User: The target is a restriction endonuclease from the Terrabacteria group, possibly just one domain of it, and the binder is a nanobody.

Target sequence: MSGEEFEEFIAKIFCKMGYIANVTQYSHDFGVDIIAEKDGRKIGIQAKCYANPVSNSAIQEIVAGIKYYDCQKGLVITNNIFTKAAIELAQANSIQLWDRKKLEEKISETFS

Starting nanobody: EVQLVESGGGLVQAGGSLRLSCVASGISSSSPAMAWYRQPPGNERDWVATIFGDGTFYADSVKGRFTVSRDNAKNTLYLQMNSLEPEDTATYYCWDILRDIWGQGTLVTVSS

Backbone model:
Amino acid sequence: MSGEEFEEFIAKIFCKMGYIANVTQYSHDFGVDIIAEKDGRKIGIQAKCYANPVSNSAIQEIVAGIKYYDCQKGLVITNNIFTKAAIELAQANSIQLWDRKKLEEKISETFS
Amino acid sequence: EVQLVESGGGLVQAGGSLRLSCVASGISSSSPAMAWYRQPPGNERDWVATIFGDGTFYADSVKGRFTVSRDNAKNTLYLQMNSLEPEDTATYYCWDILRDIWGQGTLVTVSS
Repeated sequence: MSGEEFEEFIAKIFCKMGYIANVTQYSHDFGVDIIAEKDGRKIGIQAKCYANPVSNSAIQEIVAGIKYYDCQKGLVITNNIFTKAAIELAQANSIQLWDRKKLEEKISETFS
Repeated sequence: EVQLVESGGGLVQAGGSLRLSCVASGISSSSPAMAWYRQPPGNERDWVATIFGDGTFYADSVKGRFTVSRDNAKNTLYLQMNSLEPEDTATYYCWDILRDIWGQGTLVTVSS
């Protein structure tokens, strides 16, 4: 599964949850793959389809990206797990994380 | 260009089993995200099962009775349906989530 396929799937999940969700056309390394909007609130989402745990560098990217896109919240989603450093940095910057287990929960909730 | 064709539907007595197939044509690789939906007579389409990467997800009404699987070499999605009940009577559709393509459906009728 490619990174683009993962991003498209996550956007579909958010659309089914009632968001207007769009994959950003050009990342330009701004750290946000998807912008999801509902009730006037924007979530900047980074979607990481990695063979390895997601590191704190992803958190650094989204912290900058949510500022660039004027998002109220930042969320990093992976089909894997996060490193301890990524979890600690996300907590320090109020970035929400969905690991594989959380993502699977959301998939089940969204399609039911 | 891409087409999904369901097969394996038919008339079955309550308690019986059926295996549905959904063959994808016009593609060189399988989709990482596929789903089964069903439309009971006179009702809306209801979610049945989703396969995403290695994960499988089921509606509560079919858990333990239905199994979704796929054969990537054959570009085929399967739905094994066991312990069928009259409430399972519906037209069953497969959905390529990312390409947003639906099959034509296969009718399953479960008689008491």

How does the starting design sit on the target?

Reply: All structures and outcomes here are model predictions, untested by experiment. Numbering is sequential along each chain rather than by an antibody scheme.

The nanobody covers a mostly helical surface where the target's Phe6, Phe9, Ile107 and Phe111 lie among charged residues. In CDR1, Pro32 rests on target Met1 and Glu5, and Ala33 on Phe9. In CDR2, Phe52 meets target Met1, Phe6, Phe9 and Ile107, while Phe57 meets Glu104 and Ile107. In CDR3, Ile97 contacts target Phe9, Lys12 and Phe111, and Leu98 contacts Glu5, Glu8 and Phe9. Framework Trp47 lies against target Phe111 and Ser112.

Each variant is compared with the parent, the best design so far, and replaces it only if predicted binding improves.

User: What do L98F and D100F do together?

Reply: Predicted binding is greatly reduced. The binder's Leu98 lies on target Glu5, Glu8 and Phe9, and its Asp100 grazes Lys12, but with two phenylalanines there is no reliable placement. Added bulk or lost charge could be responsible, and the pair doesn't separate them.

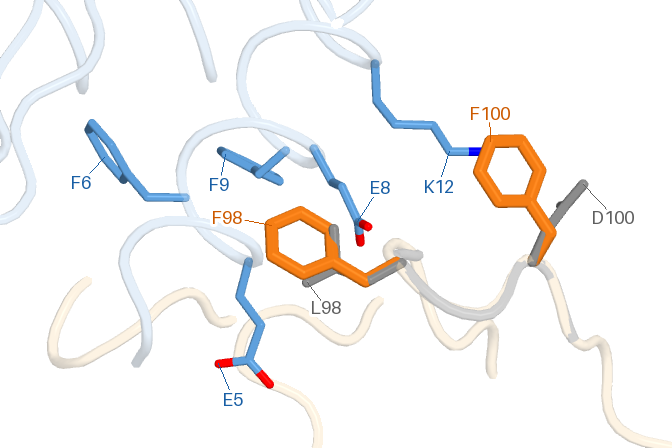
L98F and D100F, laid onto the parent's pose near target Glu5, Glu8, Phe9 and Lys12, with old side chains gray, new ones orange and target residues blue. Each close-up shows one of several predicted models, with close polar atoms joined by dashes; the discussion ignores those that don't recur across predictions.

User: And S28T with L98N?

Reply: This is a much poorer predicted binder, again without a dependable pose. Ser28 in CDR1 has no consistent target contact, so suspicion falls on Asn98, a polar amide replacing hydrocarbon against target Phe9. Neither substitution is isolated, though.

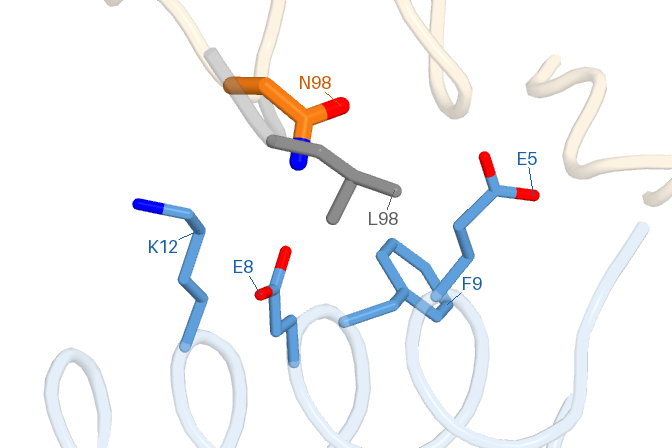
L98N beside target Glu5, Glu8, Phe9 and Lys12.

User: What about I97V?

Reply: The modelled interaction gets weaker. Valine keeps the contacts with target Phe9 and Phe111 but no longer reaches Lys12. Isoleucine's extra carbon probably helps fill the space among them.

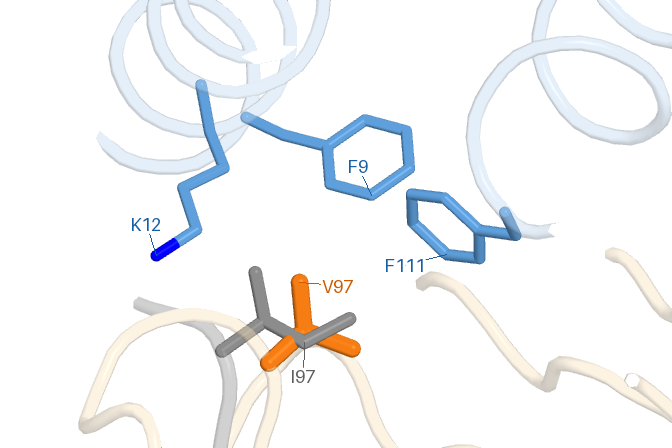
I97V with target Phe9, Lys12 and Phe111.

User: How does I97Y fare?

Reply: It is predicted to impair binding severely, and the complex can't be modelled with confidence. Isoleucine fits between target Phe9 and Phe111, where a rigid ring tipped with a hydroxyl may be hard to accommodate.

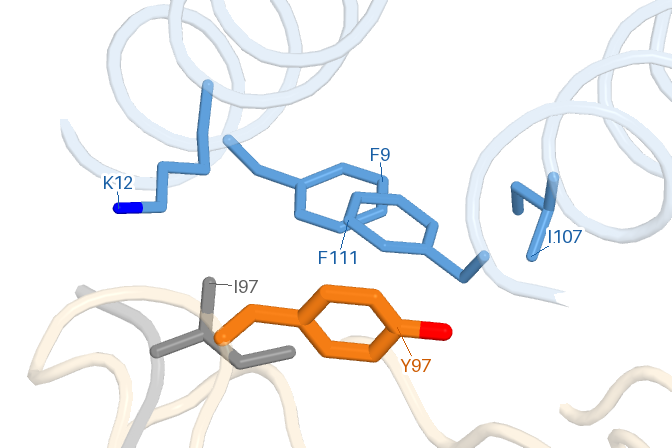
I97Y near target Phe9, Lys12, Ile107 and Phe111.

User: What happens with P32R?

Reply: Predicted binding drops sharply. The binder's compact Pro32 sits against target Met1 and Glu5, whereas the arginine variant finds no convincing pose. Arginine could in principle pair with Glu5, but it may be too long for this spot.

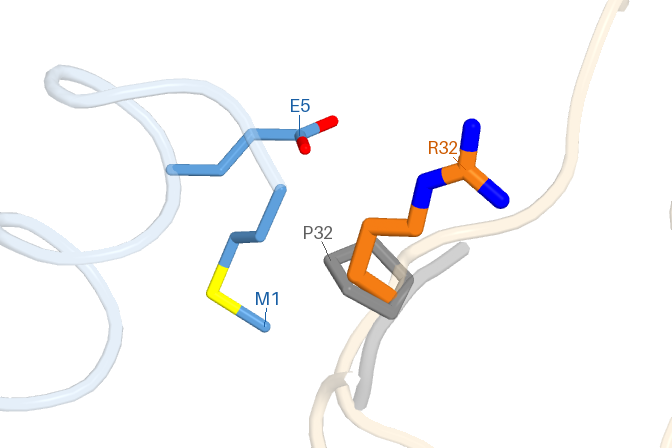
P32R next to target Met1 and Glu5.

User: And L98I?

Reply: It is a poorer predicted binder. Isoleucine still lies on target Glu8 and Phe9 but loses Glu5. The two side chains are isomers, so shape presumably matters, though the missing contact need not be the cause.

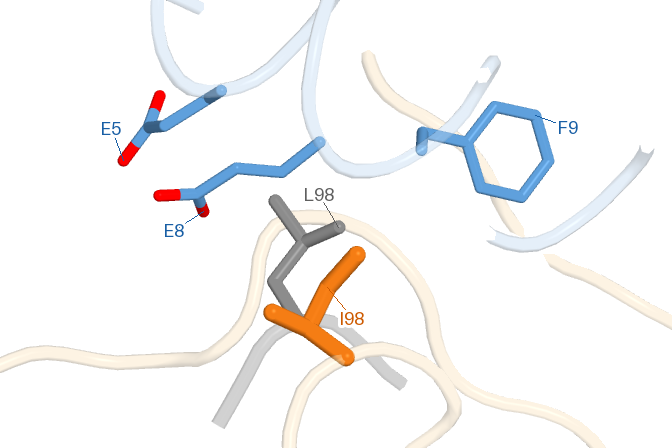
L98I with target Glu5, Glu8 and Phe9.

User: What does A33M do?

Reply: It is predicted to be very harmful, leaving the binder's position uncertain. Ala33 touches target Phe9 with just a methyl group, which suggests too little room for methionine.

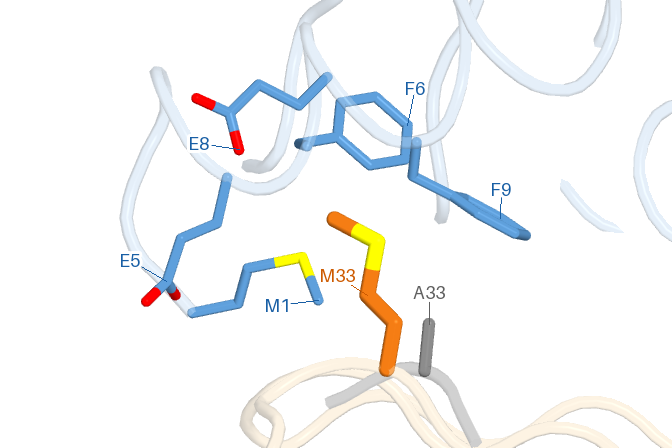
A33M near target Met1, Glu5, Phe6, Glu8 and Phe9.

User: How about G55L?

Reply: Predicted binding is improved. Gly55 in CDR2 only brushes target Arg100, while leucine settles against both Arg100 and Glu104. Charged side chains have hydrocarbon stems, and leucine probably covers them. This variant becomes the parent.

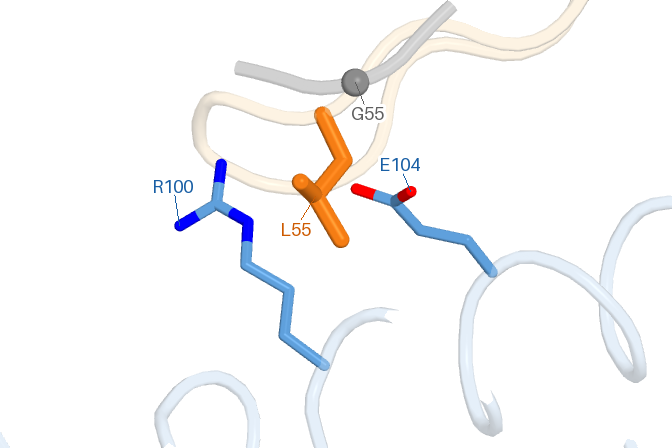
G55L with target Arg100 and Glu104.

User: What is the effect of L98P?

Reply: The modelled interaction gets far weaker. In this parent, Leu98 contacts target Glu8 and Phe9, but with proline no trustworthy arrangement emerges. Proline restricts the backbone and lacks an amide hydrogen, so it may distort CDR3.

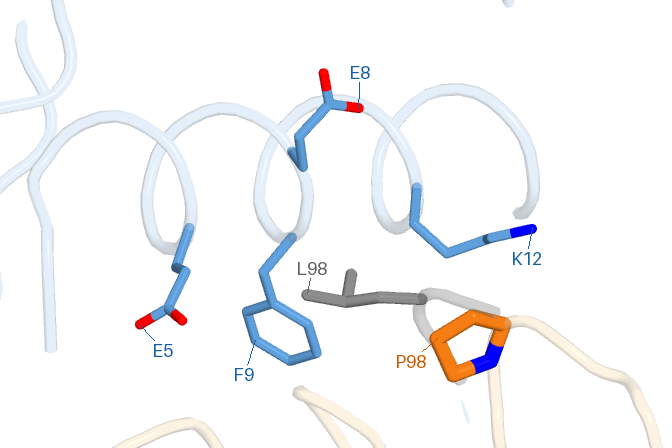
L98P beside target Glu5, Glu8, Phe9 and Lys12.

User: And P32A with F52L?

Reply: The pair is predicted to improve binding. Both positions keep their target partners: Met1 and Glu5 for Ala32, and Met1, Phe6 and Phe9 for Leu52.

The contacts change elsewhere. The binder's Tyr37 gains a hydrogen bond to the backbone of target Phe111, its Trp47 reaches Ser108 and its Trp95 reaches Lys16, although Leu55 loses target Glu104. Smaller side chains may let the nanobody seat differently, but neither substitution can be credited alone. Both are carried forward.

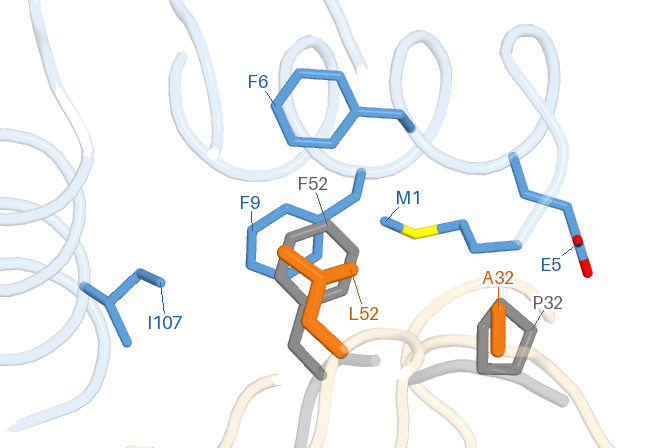
F52L and P32A with target Met1, Glu5, Phe6, Phe9 and Ile107.

User: What about I97P?

Reply: Predicted binding is heavily reduced. Position 97 gives up its packing on target Phe9, Lys12 and Phe111 for a backbone hydrogen bond to Lys12. The binder's Thr56 gains a backbone hydrogen bond to target Arg100, but its Ala32 loses Met1, and its Trp47 and Thr50 lose Phe111. The new bonds apparently can't replace so much nonpolar contact.

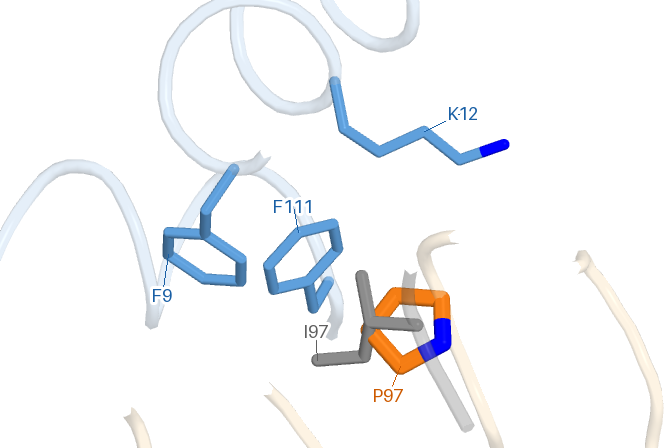
I97P with target Phe9, Lys12 and Phe111.

User: How does D100G fare?

Reply: It is a far poorer predicted binder. The binder's Asp100 only skims target Lys12, and glycine makes no lasting contact. The binder's Thr50 and Ile97 also lose target Phe111. So light a contact hardly explains the loss; aspartate may support the shape of CDR3 or contribute attraction to the lysine.

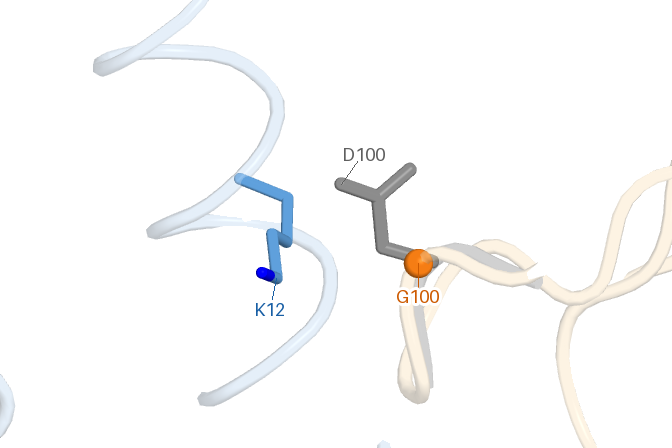
D100G near target Lys12.

User: And L98R?

Reply: It is predicted to impair binding greatly. Leucine's packing on target Glu5, Glu8 and Phe9 gives way to glancing contacts with Glu8 and Lys12. The binder's Ile97 also loses target Phe9, and its Ala32 loses Met1. Despite the nearby glutamates, covering Phe9 seems to matter more than offering a positive charge.

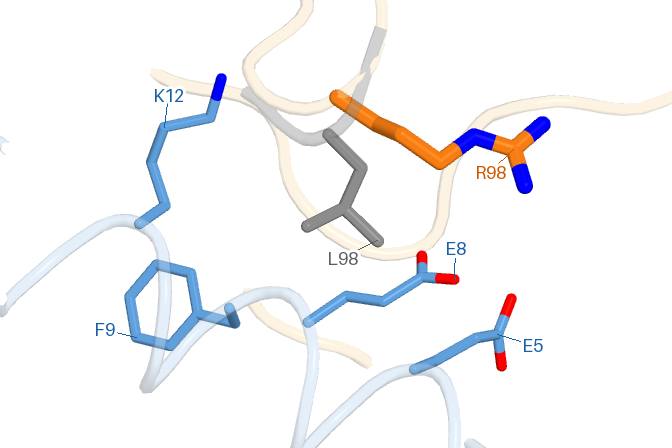
L98R with target Glu5, Glu8, Phe9 and Lys12.

User: What does I97F do?

Reply: The modelled interaction gets weaker. Phenylalanine keeps target Phe9, Lys12 and Phe111 and adds Ile13 and Lys16, while the binder's Ala35 gains Phe111. However, the neighboring Leu98 comes off target Phe9. The ring may disturb the loop's fit, so touching more residues is not necessarily a gain.

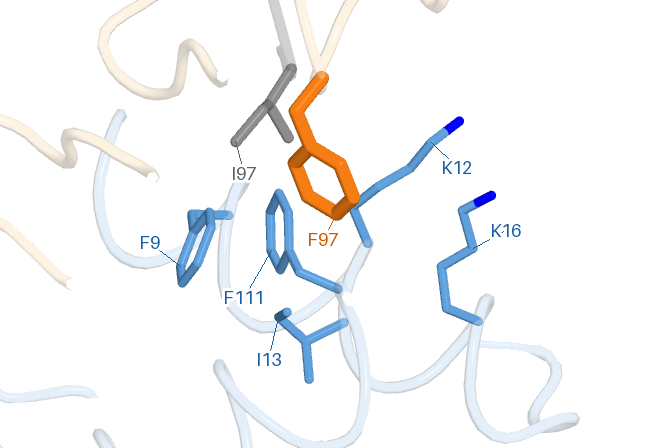
I97F with target Phe9, Lys12, Ile13, Lys16 and Phe111.

User: What happens with A32D?

Reply: Predicted binding is reduced. Aspartate retains the contacts with target Met1 and Glu5 and adds a hydrogen bond to the Met1 backbone, but it puts a negative charge close to Glu5. The binder's Trp95 also loses target Lys16. Repulsion plausibly outweighs the new bond.

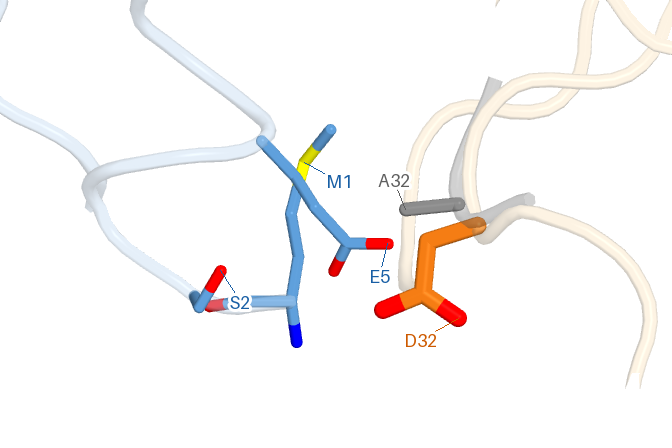
A32D beside target Met1, Ser2 and Glu5.

User: And F57L with L98V?

Reply: Together they are predicted to be helpful. Leu57 keeps phenylalanine's contacts with target Glu104 and Ile107, and Val98 stays on Glu8 and Phe9 while losing Glu5. Around them, the binder's Thr50 gains target Ile107, its Asp54 forms a salt bridge with Arg100, and its Leu55 regains Glu104.

These gains are all in CDR2, suggesting a closer fit there, but the substitutions aren't separated. Since L98I also loses the Glu5 contact and fares worse, valine can't be assumed to help by itself. The pair enters the parent.

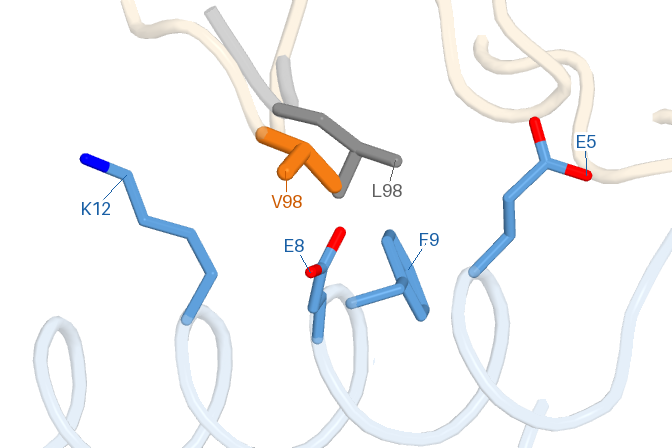
L98V with target Glu5, Glu8, Phe9 and Lys12.

User: How about L57V?

Reply: The modelled interaction gets stronger. Valine holds on to target Glu104 and Ile107 and adds Ser108. The binder's Trp47 gains target Ser112, its Thr50 gains Phe9, and its Asp54 adds a backbone hydrogen bond to Arg100, though the binder's Asp100 loses a salt bridge with target Lys12. A shorter side chain probably lets this face draw nearer to the target helix. Val57 is carried forward.

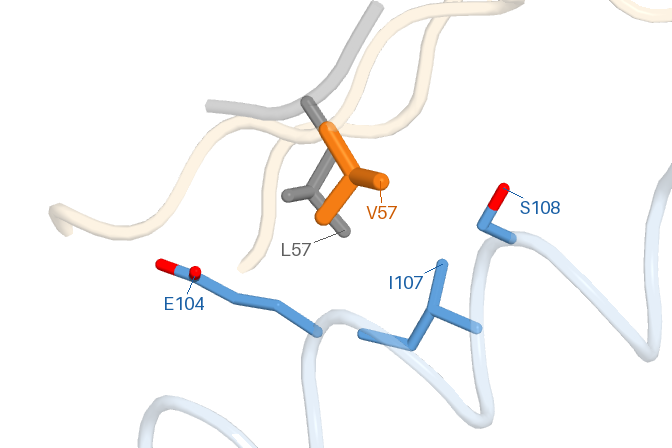
L57V with target Glu104, Ile107 and Ser108.

User: What about L52I?

Reply: Predicted binding is essentially unchanged. Isoleucine meets the same target residues as leucine, Met1, Phe6 and Phe9, so this site seems to accept either shape. The parent keeps Leu52.

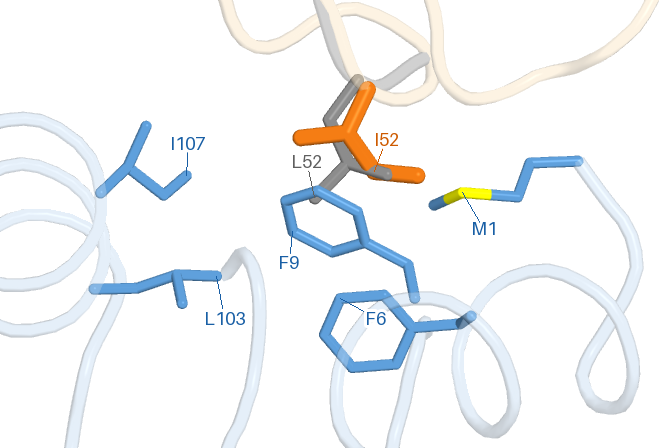
L52I among target Met1, Phe6, Phe9, Leu103 and Ile107.

User: Which design comes out best overall?

Reply: The one carrying P32A, F52L, G55L, F57V and L98V relative to the start. It is a much better predicted binder than the starting nanobody, and its interface is modelled with confidence.

Final sequence: EVQLVESGGGLVQAGGSLRLSCVASGISSSSAAMAWYRQPPGNERDWVATILGDLTVYADSVKGRFTVSRDNAKNTLYLQMNSLEPEDTATYYCWDIVRDIWGQGTLVTVSS

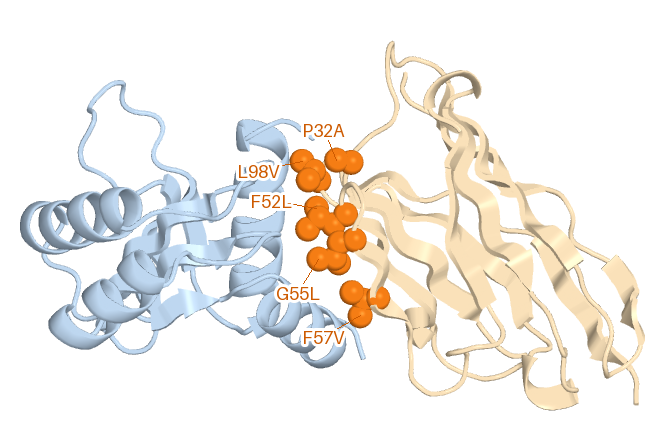
The final complex, with the target pale blue, the binder pale orange and the side chains that differ from the start as orange spheres.

User: What does this target want from a binder?

Reply: The predictions favor closely fitted, modestly sized side chains over its nonpolar patch. Target Phe9 is the hub, contacted by the binder's Ala33, Thr50, Leu52, Ile97 and Val98, while target Phe111 is covered by Trp47, Thr50 and Trp95.

In CDR1, they favor small, uncharged residues at 32 and 33. In CDR2, they favor leucine or isoleucine at 52, leucine at 55 against target Arg100 and Glu104, and valine at 57 against target Ile107 and Ser108, with the binder's Asp54 pairing with Arg100. In CDR3, isoleucine is preferred at 97 over every alternative tried, and 98 suits leucine or, alongside the change at 57, valine. The binder's Asp100 is worth keeping despite its limited contact.

The predictions argue against charge at 32, arginine at 98, methionine at 33, aromatic rings at 97, proline at 97 or 98, and glycine at 100. Even valine at 97 and isoleucine at 98 reduce predicted binding, so in CDR3 exact shape appears to matter as well as hydrophobicity.